# Side-chain swaps in a minibinder against a rhodanese domain-containing protein

The starting design was an 88-residue minibinder that laid its first two helices against a rhodanese domain-containing protein from Pseudomonadota. Every structure and binding outcome described here was computed, and none was measured.

Target sequence: MMKTPKVFISEVKAAVEEVTVDDLMVALTQPDVILIDVRESEEYQHGHINGSVNFPRGILEAKICSHPLLVHHCEEQDAINDLAQRSVYLICKTGGRSALAAKSLTDMGHKYVFSVAGGMDEWQRKQLPISH

Starting design: SRYERVMRIYRRKVIRFAKLMRELERLGVDDPELKKFLREKFTKVFPLVGELKAAMDGPEAEKERIAREMLKTVLEIIARVEEVLAKQ

The binder covered a helical stretch of the target from Asp22 to Thr29, the following loop at Pro31, and a neighboring segment from Trp123 to Pro129. Binder helix 1 placed Met7, Tyr10, Phe17, Ala18 and Met21 along this surface, with Tyr10 hydrogen-bonded to the backbone of target Thr29. Helix 2 contributed Arg39, Phe42, Phe46, Val49, Leu52 and Lys53. Each step was compared with the working design, meaning the best-ranked sequence up to that point.

## The surface from target Met25 to Pro31

The first step put tryptophan in place of Phe46, a helix 2 residue that rested against target Met25, Leu28, Asn50, Trp123 and Pro129. The likely effect, as computed, was stronger binding, and the swap entered the working design. Trp46 retained these contacts except Asn50 and added a hydrogen bond to the backbone of target Met25, while binder Met21 and Phe42 came to lie against target Val26. The indole probably suited this site because it combines a broad nonpolar face with an NH donor that phenylalanine lacks.

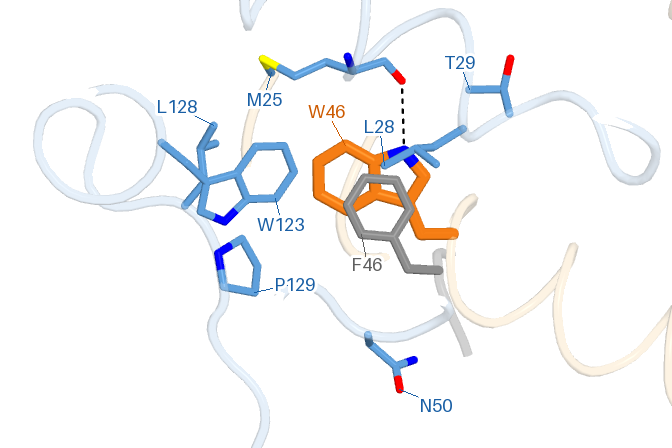
Tryptophan (orange) in place of binder Phe46 (gray), with target residues in blue, including Met25, Leu28, Trp123 and Pro129. Throughout, dashed lines are the polar contacts of just the one model drawn; the text follows the consensus of the predictions, so the two can differ.

Glutamate was then tried in place of Ala18, which only grazed target Val26 from helix 1. The model expected binding to hold, and alanine stayed. Glu18 made fuller contact with Val26, but a charged side chain presumably had little to gain from a nonpolar partner.

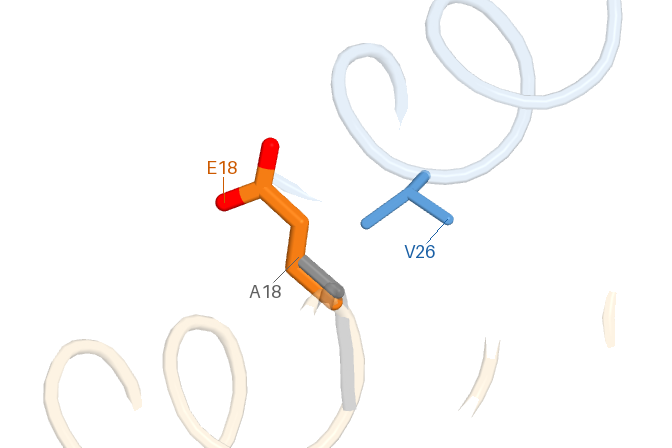
Glutamate in place of binder Ala18, beside target Val26.

Valine in place of Leu52 shortened a helix 2 side chain that lay against target Pro31. This variant was predicted to be just as able to bind and was not adopted. Val52 still reached the proline, suggesting that either aliphatic residue could supply the contact.

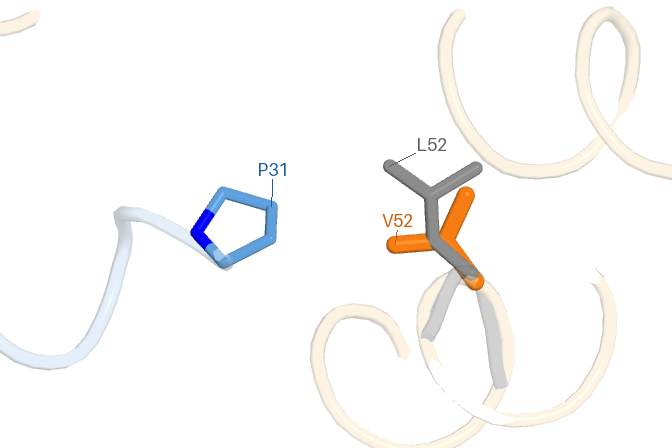
Valine in place of binder Leu52, beside target Pro31.

The next step combined histidine in place of Val45, lysine in place of Val49 and aspartate in place of Leu52, all on helix 2. Val45 had brushed target Thr29, Val49 had covered target Thr29 and Pro31, and Leu52 had met the same proline. The predicted effect was far weaker binding, and the set was discarded. The variant could not be placed reliably on the target. Burying polar and charged groups against a largely nonpolar patch was a plausible cause, although no single swap could be blamed.

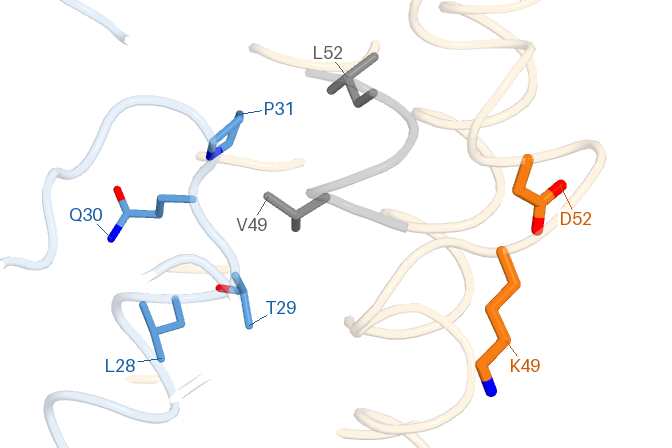
Lysine and aspartate in place of binder Val49 and Leu52, overlaid on the earlier pose near target Leu28 through Pro31.

Asparagine in place of Phe42 altered a helix 2 position whose ring spanned target Met25, Val26 and Thr29. The model expected binding to fall steeply, so phenylalanine remained. No dependable bound arrangement emerged, probably because a short, polar amide could not replace the ring's hydrophobic surface.

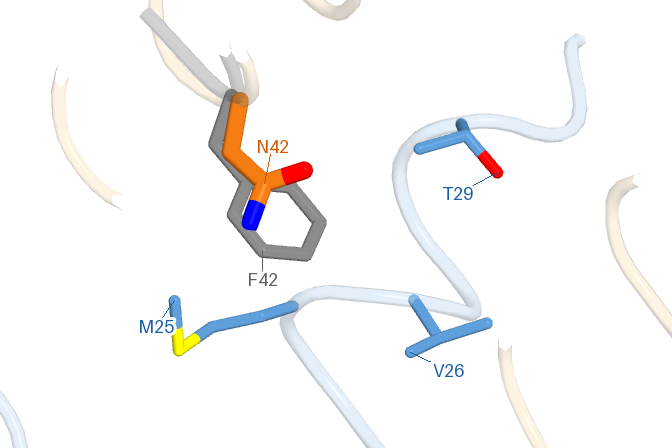
Asparagine in place of binder Phe42, overlaid on the earlier pose with target Met25, Val26 and Thr29.

## The rim of the interface and the middle of helix 2

Glutamate in place of Arg5 reversed a charge early in helix 1, where arginine had no persistent contact with the target. The variant was thought to leave predicted binding about the same, and it was not carried forward. Glu5 also stayed clear of the target. A salt bridge appeared elsewhere, between binder Arg22 and target Asp23, without evident benefit.

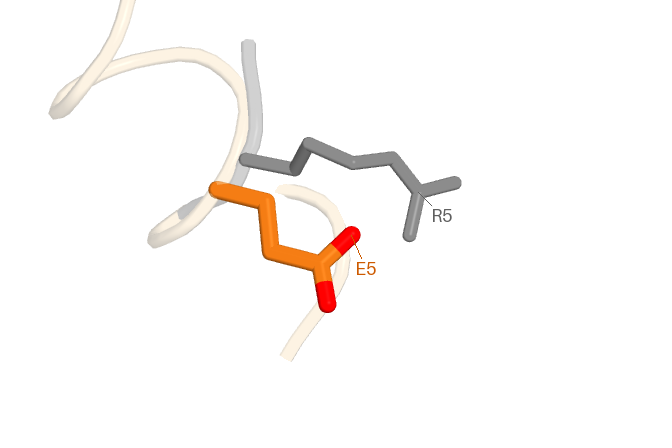
Glutamate in place of binder Arg5, with no target residue close enough to show.

Histidine was tried in place of Arg39, a helix 2 residue that skimmed target Lys126 and Gln127 in the working design. The computed effect was weaker binding, and arginine was retained. His39 settled against target Pro129 and binder Lys53 reached target Leu69, but binder Phe42 lost its contact with target Val26. That loss may have outweighed the gains, or the longer arginine may have better suited this polar edge.

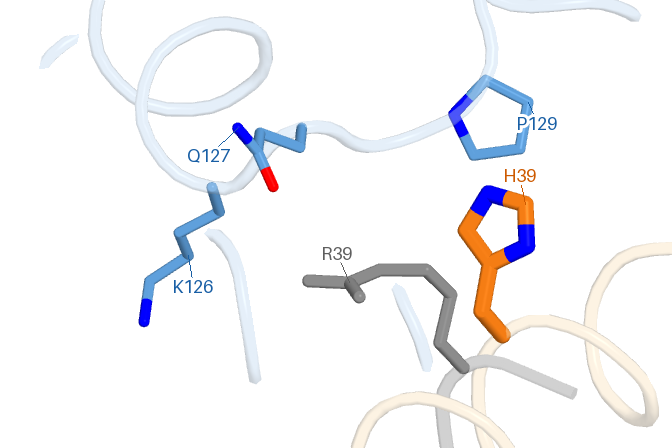
Histidine in place of binder Arg39, near target Lys126, Gln127 and Pro129.

Another step introduced isoleucine in place of Met7, valine in place of Glu25 and glycine in place of Phe42. On helix 1, Met7 had touched target Pro31 and Glu25 had sat near the similarly charged target Asp22, while Phe42 had covered target Met25, Val26 and Thr29. The model expected binding to drop sharply, and none of the swaps was kept. The binder's position on the target became uncertain. Removal of the ring was a likely contributor, given the asparagine result, but the three effects could not be separated.

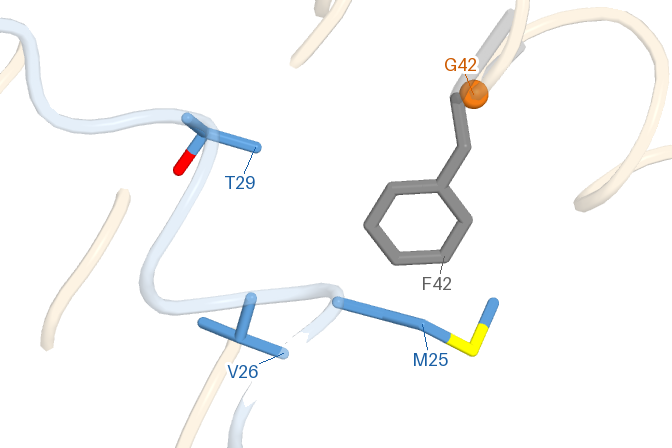
Glycine in place of binder Phe42, overlaid on the earlier pose with target Met25, Val26 and Thr29.

Alanine in place of Pro47 changed a helix 2 residue that made no lasting target contact. The variant was predicted to be better able to bind and became the working design. Ala47 did not engage the target either, but binder Val45 and Trp46 now pressed against target Thr29, while binder Thr43 drew away from target Pro129. Proline lacks the backbone NH needed for helical hydrogen bonding, so alanine may have allowed a more regular helix that seated its neighbors better.

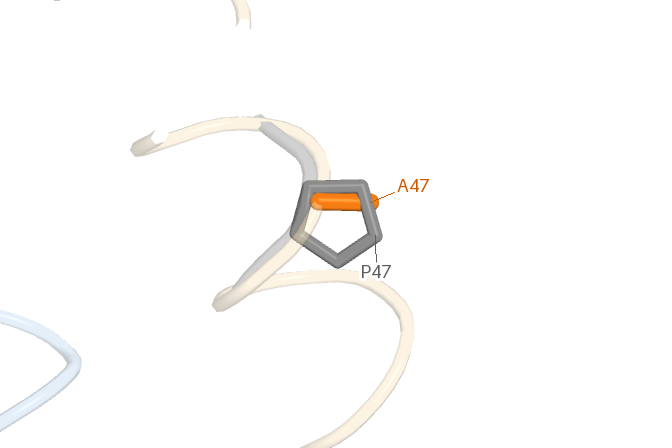
Alanine in place of binder Pro47, with no target residue close enough to show.

## Helix 1 and its surroundings

Phenylalanine in place of Arg11 and serine in place of Val14, both on helix 1, were combined with methionine in place of Val45. Arg11 had lightly touched target Gln30, Val14 had rested on it, and Val45 had met target Thr29. The likely effect in the model was neither stronger nor weaker binding, so the working design stood. Phe11 lay against target Gln30 and Pro31, Ser14 hydrogen-bonded to that glutamine, and Met45 still reached target Thr29. Binder Tyr10 lost its packing on that threonine, so gains and losses may have cancelled.

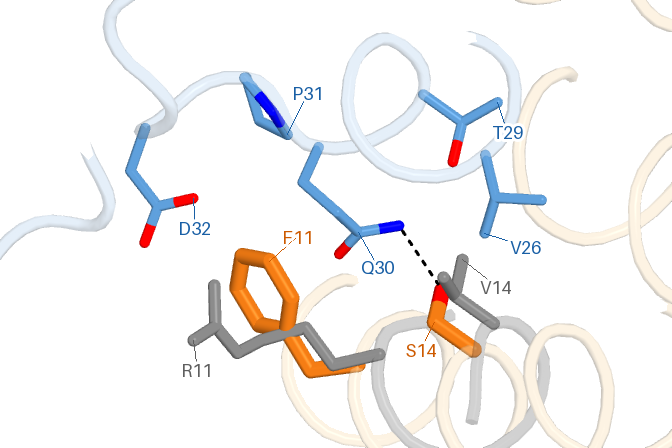
Phenylalanine and serine in place of binder Arg11 and Val14, near target Thr29, Gln30 and Pro31.

Glutamate in place of Lys35 reversed the charge of a helix 2 residue with no regular partner on the target. The model expected binding to hold, and the swap was set aside. Glu35 found no partner either, which probably explained the indifference to its charge.

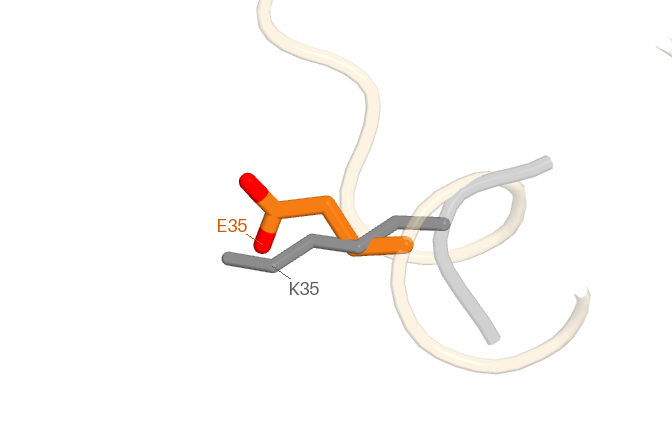
Glutamate in place of binder Lys35, with no target residue close enough to show.

Leucine in place of Ala18 enlarged the helix 1 side chain that grazed target Val26. This variant was predicted to be less able to bind and was dropped. Leu18 made fuller contact with Val26, as glutamate had done without penalty, so the contacts did not explain the result. Leucine's branched bulk may have been harder to accommodate.

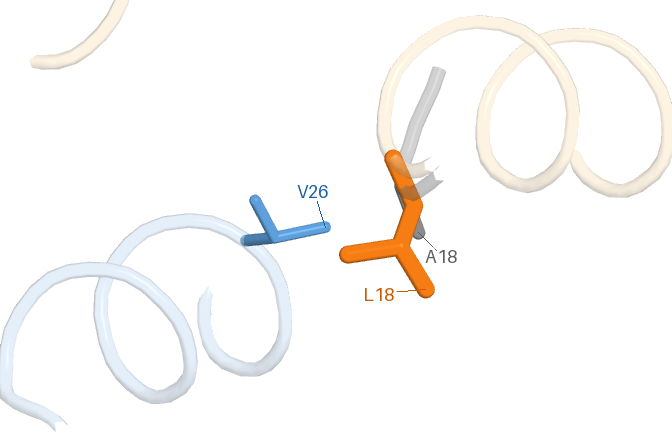
Leucine in place of binder Ala18, beside target Val26.

## The patch around target Met25 and Trp123

Leucine was next tried in place of Phe42, which still spanned target Met25, Val26 and Thr29. The computed effect was that binding stayed about level, and phenylalanine was kept. Leu42 touched only Met25 of the three. Set beside the asparagine variant, whose side chain is similar in size, this suggested that hydrophobic character mattered more here than an aromatic ring.

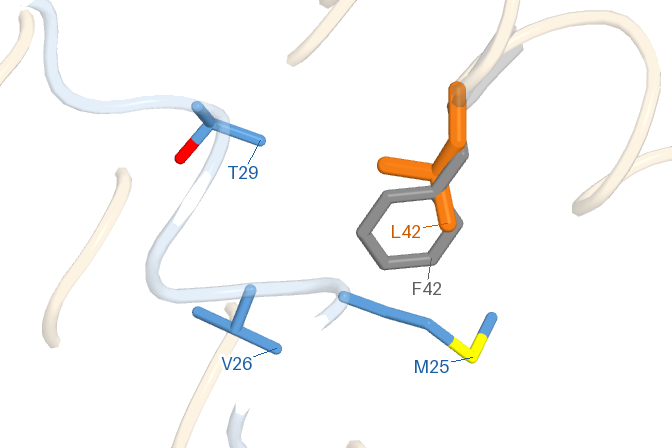
Leucine in place of binder Phe42, with target Met25, Val26 and Thr29.

Lysine in place of Trp46 replaced the indole that hydrogen-bonded to the backbone of target Met25 and lay against target Met25, Leu28, Thr29, Trp123 and Pro129. The model expected binding to fall by a wide margin, and the swap was rejected. Lys46 gave up all these partners for target Asn50, touching it and hydrogen-bonding to its backbone. Binder Phe42 picked up target Leu28 and Trp123 but lost Val26. A slender, charged chain apparently could not fill the nonpolar site.

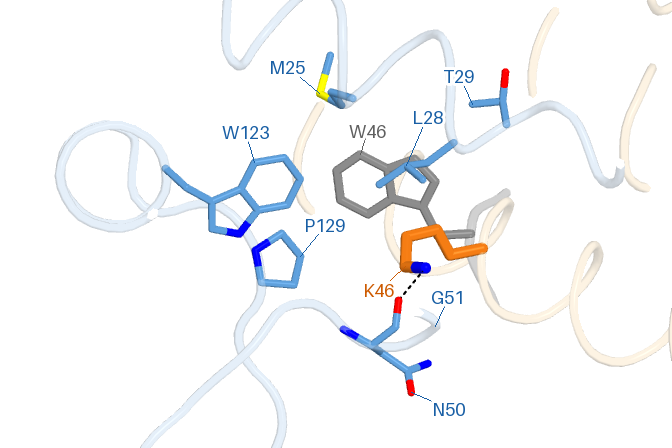
Lysine in place of binder Trp46, near target Met25, Leu28, Asn50, Trp123 and Pro129.

Phenylalanine in place of Trp46 exchanged the same indole, with the same contacts, for the starting residue. The variant was predicted to be far less able to bind, so tryptophan stayed. Phe46 still met target Met25, Leu28, Trp123 and Pro129, but lacked the hydrogen bond and the Thr29 contact. Binder Phe42 also lost target Val26 and Thr29, and a new salt bridge from binder Glu25 to target Lys126 did not compensate. As in the first step, the indole's size and donor group seemed to offer more than aromatic character alone.

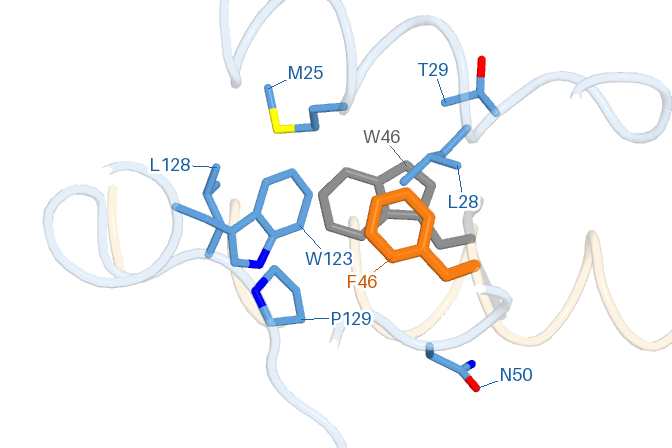
Phenylalanine in place of binder Trp46, near target Met25, Leu28, Thr29, Trp123 and Pro129.

## Along the target helix and its neighboring loops

One step joined leucine in place of Phe17, serine in place of Glu25 and glutamate in place of Lys35. On helix 1, Phe17 had rested on target Val26 and Glu25 had sat close to target Asp22, while Lys35 had no steady partner. The likely effect, as modelled, was stronger binding, and all three swaps entered the working design. Leu17 kept the Val26 contact, Ser25 just reached Asp22, and Glu35 remained free. Binder Met21 gained contact with target Asp22, and binder Thr43 returned to target Pro129. Relief of repulsion between the two acidic residues was a plausible reason. The swap at position 35 had been neutral alone, but those at 17 and 25 were not tested separately.

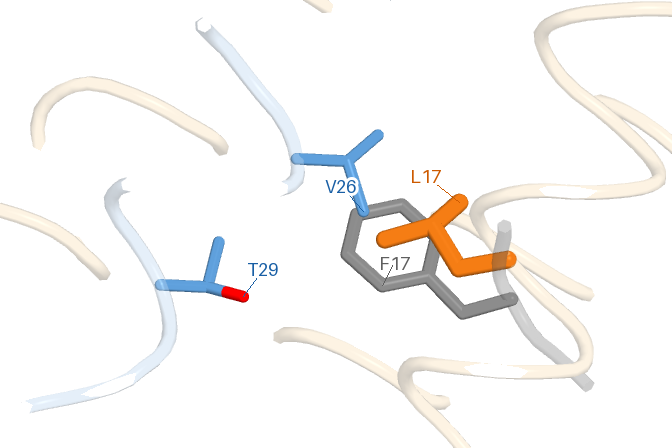
Leucine in place of binder Phe17, near target Val26 and Thr29.

Aspartate in place of Phe42 brought a carboxylate to the position covering target Met25, Val26 and Thr29. The model expected binding to fall greatly, and the working design was unchanged. No trustworthy complex was obtained. As with asparagine, the probable cost was lost nonpolar packing, here compounded by the need to strip water from a charge.

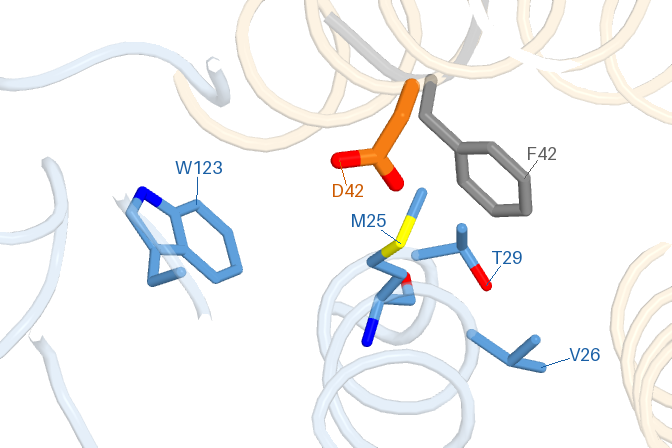
Aspartate in place of binder Phe42, overlaid on the earlier pose with target Met25, Val26, Thr29 and Trp123.

Serine in place of Thr43 removed a methyl group from a helix 2 residue that leaned on target Pro129. The variant was predicted to be just as able to bind and was not taken up. Ser43 touched the proline only faintly, and binder Met21 lost target Asp22, which suggested that neither contact contributed much.

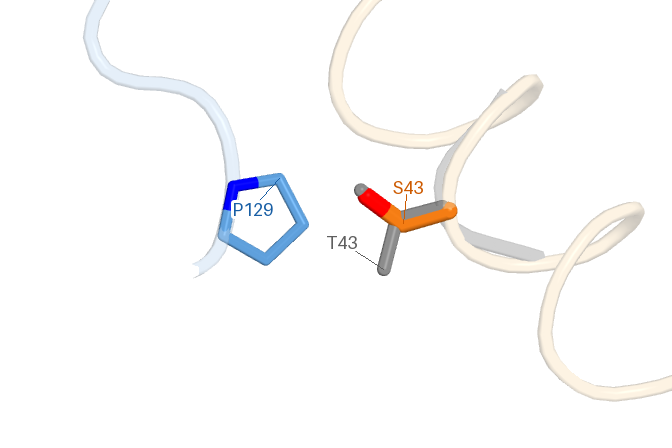
Serine in place of binder Thr43, beside target Pro129.

Leucine in place of Val49 lengthened the helix 2 side chain over target Thr29 and Pro31. The expected effect was neither stronger nor weaker binding, and valine remained. Leu49 met the same two residues, so the site appeared to accept a larger aliphatic group without rewarding it.

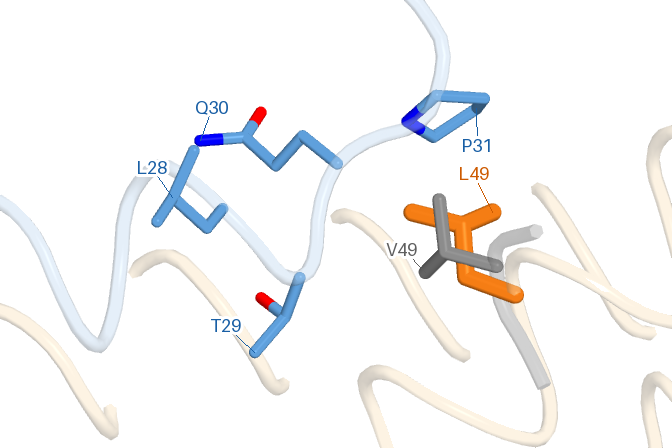
Leucine in place of binder Val49, near target Leu28 through Pro31.

## The interface as a whole

The best design overall carried Leu17, Ser25, Glu35, Trp46 and Ala47. It was predicted to bind far better than the starting design, and its interface was modelled with confidence.

Final design: SRYERVMRIYRRKVIRLAKLMRELSRLGVDDPELEKFLREKFTKVWALVGELKAAMDGPEAEKERIAREMLKTVLEIIARVEEVLAKQ

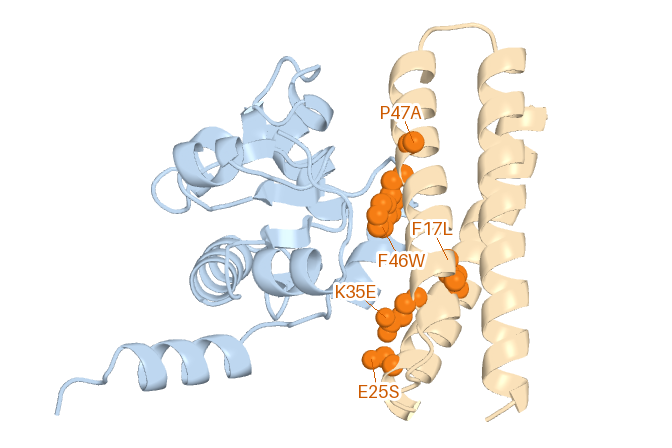
The final complex, with the target in pale blue, the binder in pale orange and side chains that differ from the start as orange spheres.

The predictions favored a binder anchored by positions 42 and 46 of helix 2. Position 46 called for tryptophan, which covered target Met25, Leu28, Thr29, Trp123 and Pro129 and hydrogen-bonded to the Met25 backbone. Position 42 needed a sizeable hydrophobic side chain, with phenylalanine and leucine both serving. Around target Thr29 and Pro31, the predictions accepted nonpolar residues of varying size at binder positions 45, 49 and 52. They also preferred arginine to histidine at 39, and favored a combination that included leucine at 17, against target Val26, and an uncharged serine at 25, near target Asp22.

The choices to avoid, by the same predictions, were a small polar or acidic residue at 42, lysine or phenylalanine at 46, proline at 47, leucine at 18, and polar or charged residues placed together at 45, 49 and 52. Charge reversals away from the interface made little computed difference, and an added contact did not by itself improve a design.